Mutating a minibinder against a gp53-like domain-containing protein

The target was a gp53-like domain-containing protein from Enterobacteriaceae.

Target sequence: MMPFARYFCIFINVGLGGGAKLAAAIGAGGTPGYISIPCLIAGVEKKIVIQWGWNAAKPSTTGGDGNTIVFPIAFDTACAAVVATYDNVSGSVPIHSTGGYTTTSFLLRCSVSSGSYYYRWIAVGY

Starting binder: DNKLESKRNLKLLERFEDESEKLLVKFFKEYKSSLEQVTTYNRVSDDLVVKISEYKEEGKVSKSQVREVMENAVKEFSKVFPDIDFEALLKKF

This is the structural model for those sequences.
């Protein structure tokens, strides 16, 4: 068994990178929910966040607008992408879009004049 | 008269939409990013965008319909922030 001091010096001397010292991923399950995954990007401590939810699209035939949906947690730098899918297999499935991404929210719209249309969405960012 | 009623309906819909946005903004100013707050904000916003779209499609709305929707929204926000006066916005209806 190696002495404690020698074990400690081995860790220091090999210069274990910031990745070996990163915290575990954390998150909150359920809907909405998120997971935050600590990582190193070019030697810098960052986190990748994946978030999800279930929300209504704003019905609008004009465009340029949407329902503002707030993420469970803010991204540090940017929301990279949001994908959404209509949460129903019955009836007409309206065309939808996402946009207006910020670190705290995005817009969700469907191309109909009115109605109640709910979507499951997933967002990824950093 | 039909012209006057149509003008009144359009003004009421505009006020409903404007005060709904003010309500959402007021909630967000107290927002501390808890999952309960996010869920409540999004649920209320979801209902508002749906209801406003339905009344716009119908081309008419009553004061009692608007007040009911706004009262439900205020009730939900007051559960999360009981010390914040969301009810003041109901005076517009």
């Amino acid at each position: 068994m190696m002495p404690f001091a020698r074990y400690f010096c081995i860790f220091i001397n090999v210069g274990l990178g910031g990745g070996a010292k990163l915290a575990a991923a954390i998150g909150a399950g359920g809907t909405p929910g998120y997971i935050s995954i600590p990582c190193l990007i070019a030697g810098v401590e960052k986190k990748i966040v994946i978030q999800w939810g279930w929300n209504a699209a704003k019905p609008s035939t004009t465009g340029g607008d949407g329902n503002t949906i707030v993420f469970p947690i803010a991204f540090d730098t940017a929301c990279a992408a949001v994908v959404a899918t209509y949460d129903n297999v019955s009836g007409s499935v309206p065309i939808h879009s996402t946009g207006g991404y910020t670190t705290t929210s995005f817009l969700l719209r469907c191309s109909v004049s009115s109605g109640s249309y709910y979507y499951r969405w997933i967002a990824v960012g950093y | 008269d039909n012209k006057l009623e149509s003008k009144r309906n359009l003004k009421l819909l505009e006020r409903f939409e404007d005060e709904s946005e003010k309500l959402l903004v007021k909630f967000f100013k107290e927002y501390k990013s808890s999952l309960e707050q996010v869920t409540t904000y999004n649920r209320v916003s979801d209902d508002l965008v749906v209801k406003i779209s339905e009344y716009k499609e119908e081309g008419k709305v009553s004061k009692s319909q608007v007040r009911e929707v706004m009262e439900n929204a205020v009730k939900e926000f007051s559960k999360v922030f009981p010390d914040i006066d969301f009810e003041a916005l109901l005076k517009k209806f």

All structures and outcomes here were computed rather than measured, by comparing each design's predicted interface with that of the baseline, the best design up to that point.

F28->M + L35->K + N42->D vs. the starting baseline: predicted to be far weaker. The model could no longer place the binder reliably. Binder F28 had packed on target V70, while binder N42 had hydrogen-bonded to that residue's backbone. Aspartate lacks asparagine's donor group, but any of the three mutations could have been responsible.

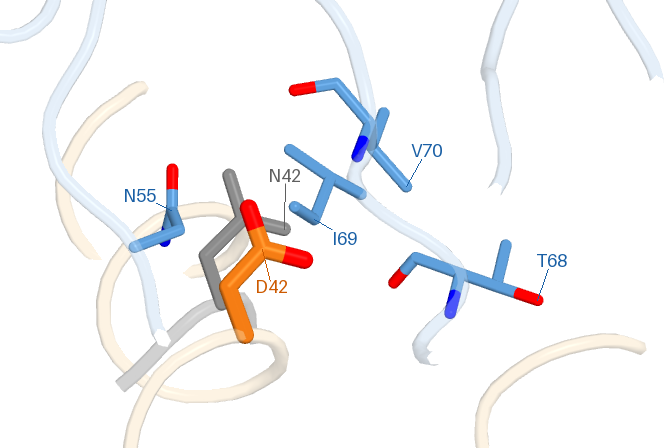
N42->D laid onto the baseline pose near target I69 and V70, with the old side chain gray, the new one orange and target residues blue. These views use one predicted model apiece and draw its polar contacts as dashes; the description keeps to bonds found in a majority of the models.

The model suggested that Y41->F left affinity far higher, and this became the baseline. Both rings packed on target V70 from helix 2, so shedding the hydroxyl probably suited a nonpolar spot. Among other shifts, binder E21 gained a hydrogen bond to target T68, and binder L35 settled against target P72.

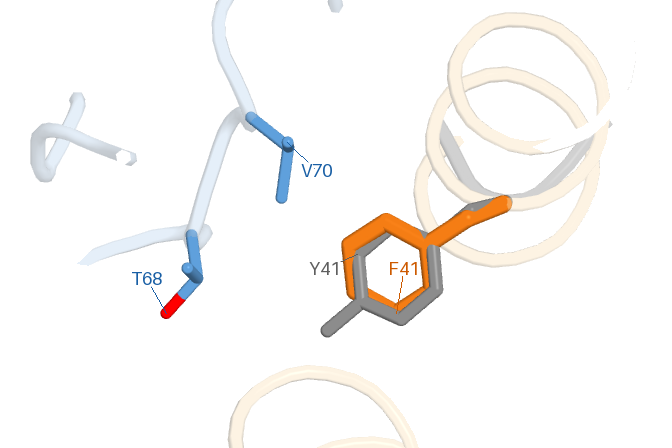
Y41->F beside target T68 and V70.

The binder bearing E21->T was predicted to underperform the baseline badly, with no dependable binding mode. The helix 1 glutamate had hydrogen-bonded to and rested against target T68, and threonine was probably too short to reach.

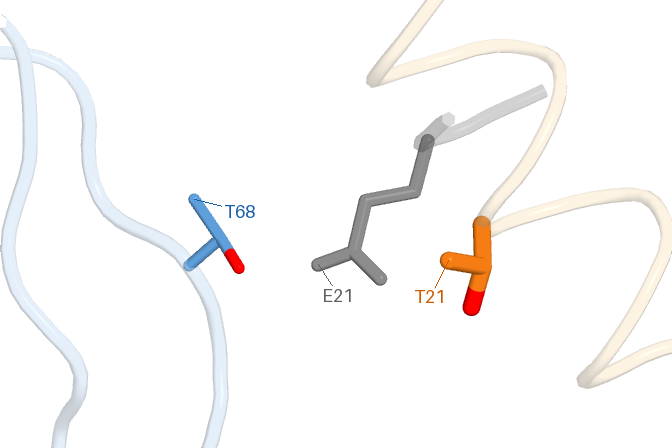
E21->T on the baseline pose, with target T68.

When K29->S + T39->M + D46->I was introduced, predicted binding declined sharply and the pose became uncertain. Binder K29 and T39 had only grazed the target, whereas D46, in helix 2, had hydrogen-bonded to target N55, N67 and the A56 backbone. Isoleucine cannot supply those bonds, making it the main suspect.

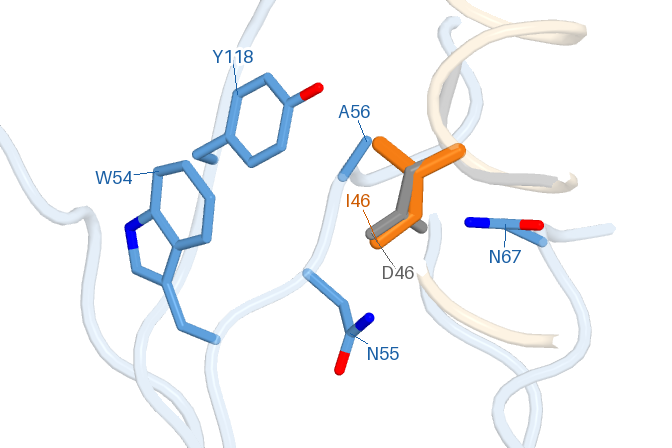
D46->I on the baseline pose, with target N55, A56 and N67.

Applied to this binder, T39->I + F41->R was predicted to be highly detrimental. No convincing complex formed. Binder T39 had merely brushed target P32, so the likelier cause was putting a charge where binder F41 had covered the nonpolar target V70.

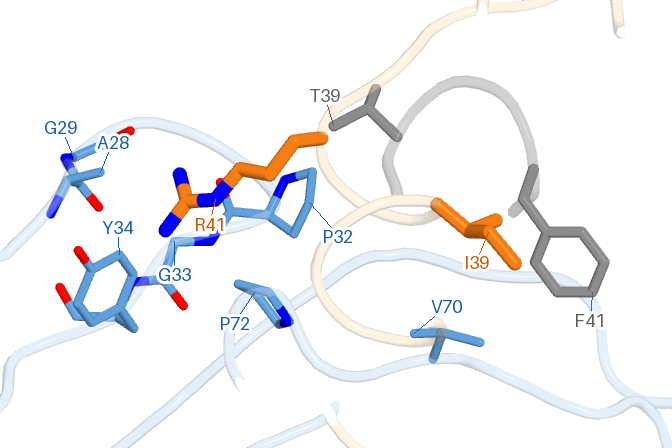
T39->I + F41->R on the baseline pose, with target P32 and V70.

Here K29->N + V38->L + E57->G lowered predicted binding greatly, leaving the binder's placement unresolved. Binder V38 had sat against target V70 and P72, and binder E57 had hydrogen-bonded to target S114. The larger leucine may have crowded the interface, though it was not tested alone.

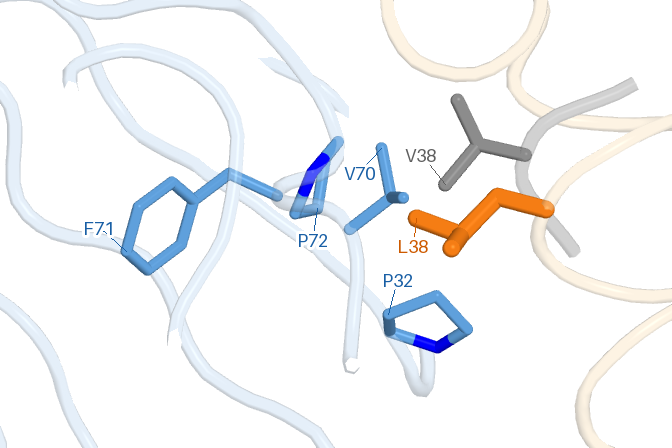
V38->L on the baseline pose, with target V70 and P72.

V25->N + L35->G + S53->M vs. the baseline: far weaker in the model, which found no reliable pose. Binder L35 had packed on target P72, and binder S53 had hydrogen-bonded to the target G115 backbone. Glycine gives up packing and methionine replaces a small hydroxyl group with bulk, so either could have hurt, as could added polarity at binder position 25.

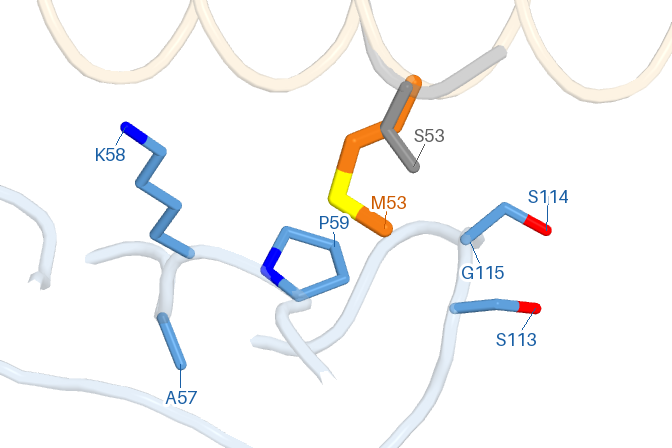
S53->M on the baseline pose, with target P59 and G115.

The model suggested that E17->F + E21->Q left affinity higher, and both mutations were carried forward. Binder Q21 kept the hydrogen bond to target T68 and added bonds to that residue's backbone and to target N67, which binder F17 only skimmed. An amide both donates and accepts, which may explain the gain, but the mutations were not separated.

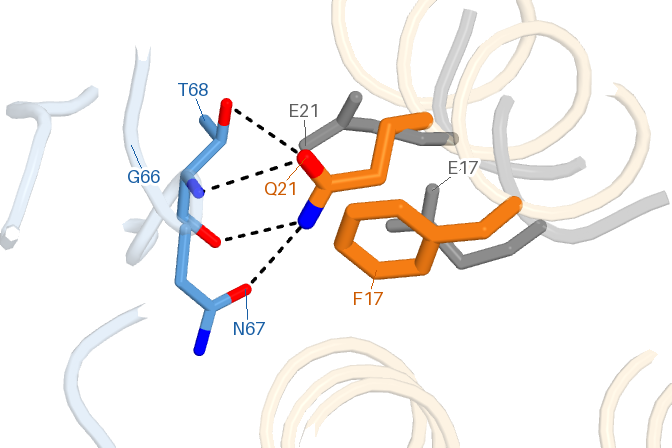
E17->F + E21->Q beside target G66, N67 and T68.

The binder bearing D46->S + V49->M was predicted to fall far short of the baseline. Serine kept the bond to target N67 but lost target N55, A56 and Y118. Methionine spread onto target A56 and A57, while binder Q21 lost its hydrogen bonds. The extra packing apparently could not replace the polar network.

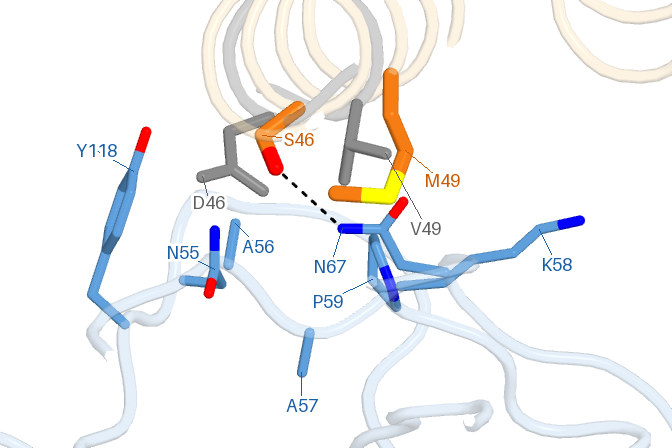
D46->S + V49->M beside target N55, A56, K58 and N67.

When L35->M + S45->I + D46->L went into the baseline, modelled binding dropped steeply, with no trustworthy pose. Binder S45 and D46 had both faced target N67, so two greasy side chains there probably left polar target groups without partners.

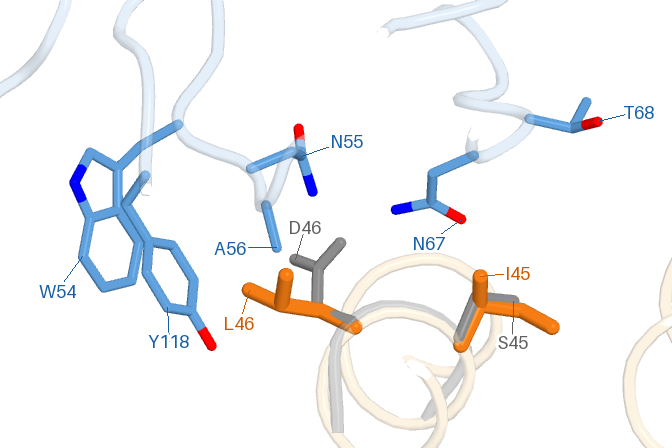
S45->I + D46->L on the baseline pose, with target N55 and N67.

K56->E + E57->S was predicted to be roughly neutral and was not kept. Binder position 57 lost its hydrogen bonds to target S114 and G115, and position 56 lost its faint contact with the same loop. Binder Q21 also shed some contacts, though it stayed bonded to the target T68 side chain. This end of helix 2 seemed tolerant.

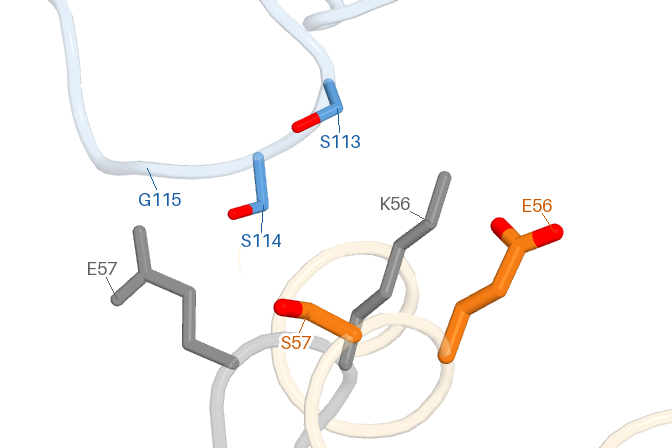
K56->E + E57->S beside target S113, S114 and G115.

Here F28->D + E57->A lowered predicted binding severely. Binder position 28 nearly lost touch with target V70, and binder Q21's hydrogen bonds disappeared. Since serine had been tolerated at position 57, I would suspect the charge placed beside a hydrophobic target residue over the alanine.

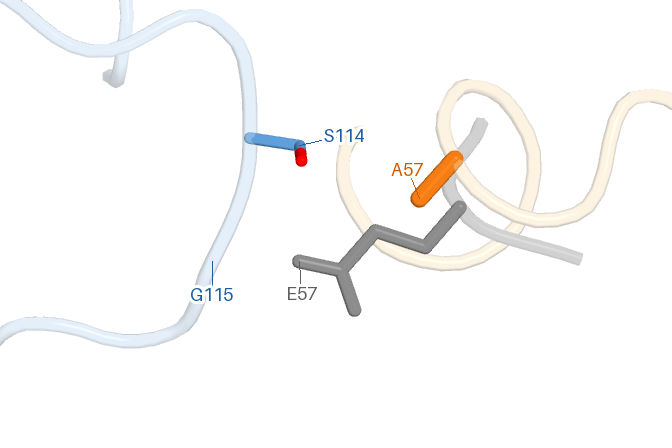
E57->A beside target S114 and G115.

D46->L vs. the baseline: predicted to be far weaker. This mutation alone left the binder without a credible pose. Leucine is branched much like aspartate, so shape was apparently insufficient without the polar group that engaged target N55, A56 and N67.

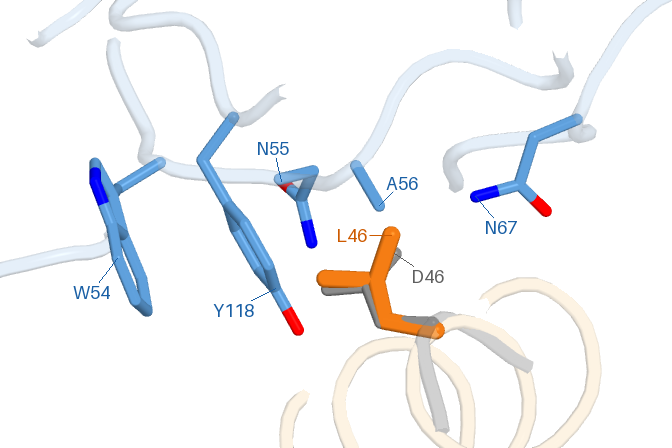
D46->L on the baseline pose, with target N55, A56, N67 and Y118.

The model suggested that L35->M + E57->Q left affinity about where it was, so the baseline stood. Methionine still lay against target P72 and also reached target Y34. Glutamine stayed against target S114 without the glutamate's hydrogen bonds. Either both changes were minor or they offset each other.

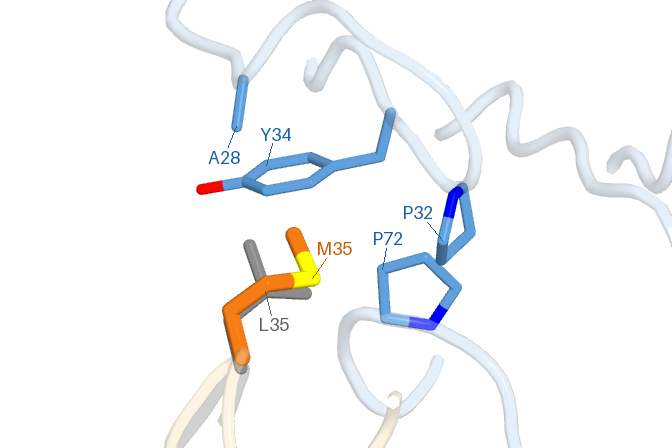
L35->M beside target Y34 and P72.

The binder bearing D46->N underperformed the baseline by a wide margin in the prediction. Asparagine kept the same hydrogen bonds and packing, so its own contacts did not explain this. Binder T39 and N42 did lose their packing on target P32 and I69, respectively. The negative charge may itself have mattered, since a carboxylate is a stronger acceptor than an amide.

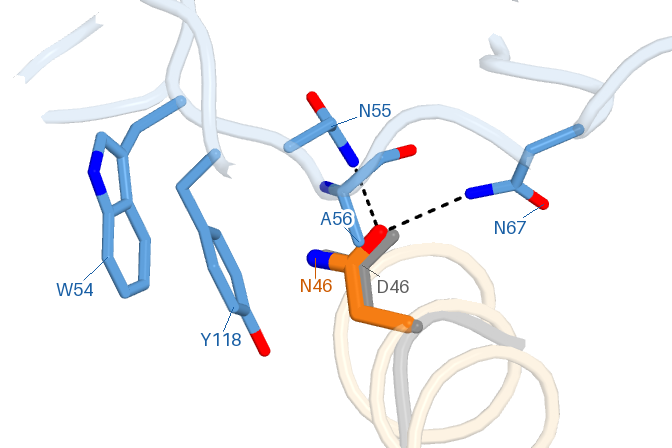
D46->N beside target N55, A56, N67 and Y118.

When F41->I was introduced, predicted binding declined sharply. Isoleucine made no lasting contact with the target, and binder V25 came away from target T68. Being hydrophobic was apparently not enough without the ring's reach to target V70.

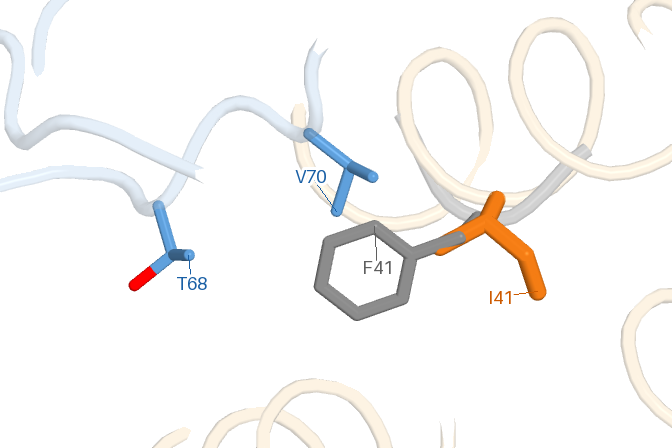
F41->I beside target T68 and V70.

Applied to this binder, F28->M + S33->Y + V38->A was predicted to be beneficial, and it became the baseline. Binder S33, in the loop between helices 1 and 2, had made no stable contact. Tyrosine there packed on target V70, I73, A74 and T104 and hydrogen-bonded to the target backbone at F71 and A74. Binder M28 and A38 both stayed on target V70, and binder K29 gained packing on target T104. The tyrosine looked like the main contributor, but its smaller neighbors may have made room for it, and no design separated the three.

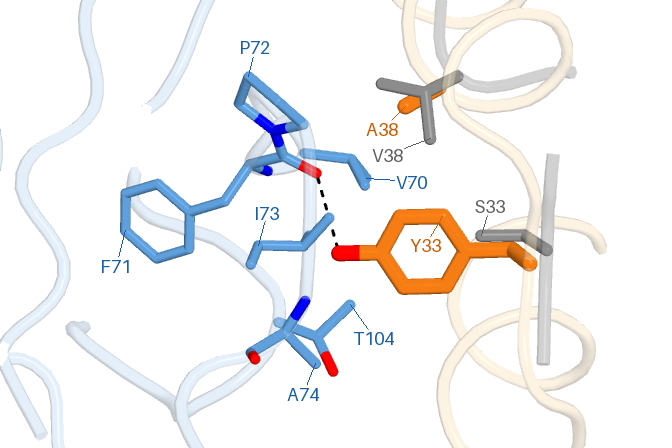
S33->Y + V38->A beside target V70, F71, I73, A74 and T104.

Here V49->M lowered predicted binding. Valine had touched target N67, and methionine added target A56, A57 and K58. Yet binder Q21 lost its hydrogen bonds to target N67 and T68, as in the earlier design containing M49, suggesting that the extra bulk disturbed that network.

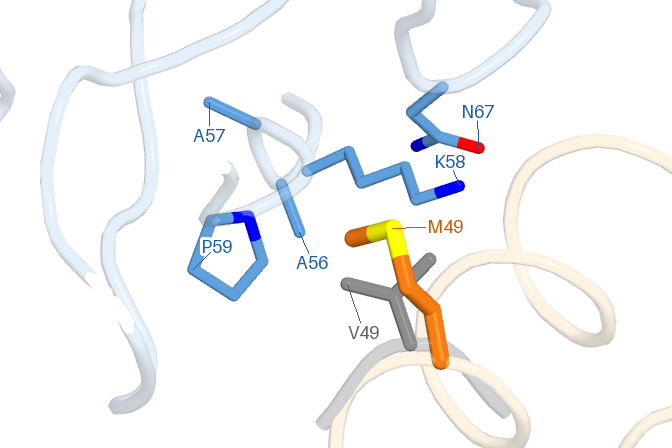
V49->M beside target A56, A57, K58 and N67.

L35->A + D46->N + K56->R vs. the baseline: predicted to be weaker. Alanine hardly reached target P72, asparagine again preserved the aspartate's contacts, and arginine added a hydrogen bond to the target S113 backbone. D46->N had been costly alone and probably contributed, perhaps along with the lost leucine packing.

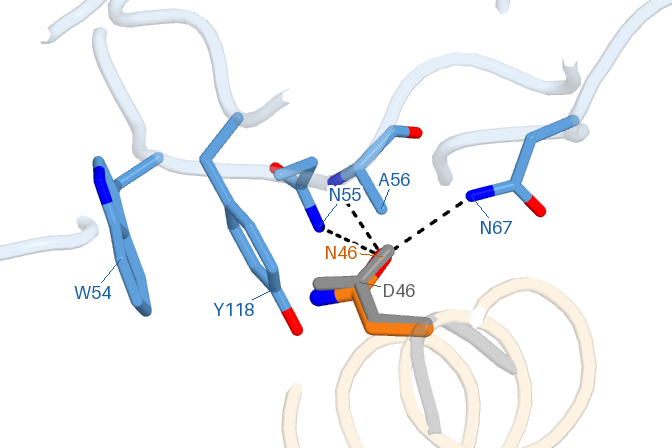
D46->N beside target W54, N55, A56 and N67.

The best design overall carried E17->F + E21->Q + F28->M + S33->Y + V38->A + Y41->F. It had a confidently modelled interface and was predicted to bind far better than the starting binder.

Final sequence: DNKLESKRNLKLLERFFDESQKLLVKFMKEYKYSLEQATTFNRVSDDLVVKISEYKEEGKVSKSQVREVMENAVKEFSKVFPDIDFEALLKKF

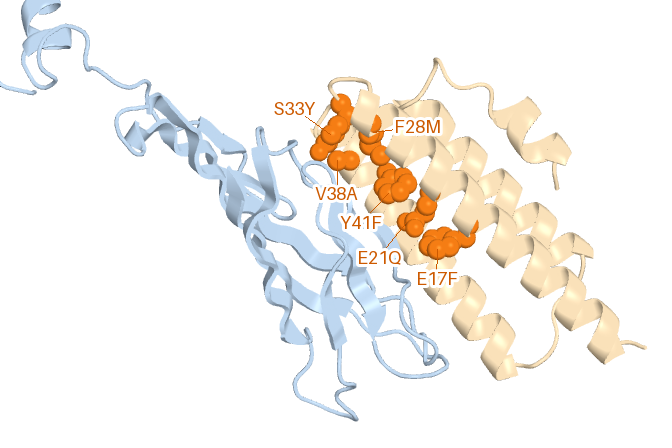
The final complex, with the target pale blue, the binder pale orange and the mutated side chains as orange spheres.

For this target, the predictions favored a nonpolar cluster next to a polar network. Around target V70 and P72, they preferred phenylalanine at binder position 41, leucine or methionine at 35, and tyrosine at 33 together with methionine at 28 and alanine at 38. Binder N42 supplied a bond to the target backbone there, though it was never varied alone. Facing target N55, A56, N67 and T68, they favored aspartate at binder position 46, a long polar side chain at 21 (glutamine, introduced alongside F17) and a compact valine at 49.

Binder positions 56 and 57 appeared more forgiving. The predictions argued against replacing binder D46, even with asparagine, and against tyrosine or isoleucine at 41, threonine at 21 and methionine at 49. Charged side chains facing target V70 also looked unfavorable, although that evidence came only from combined mutations.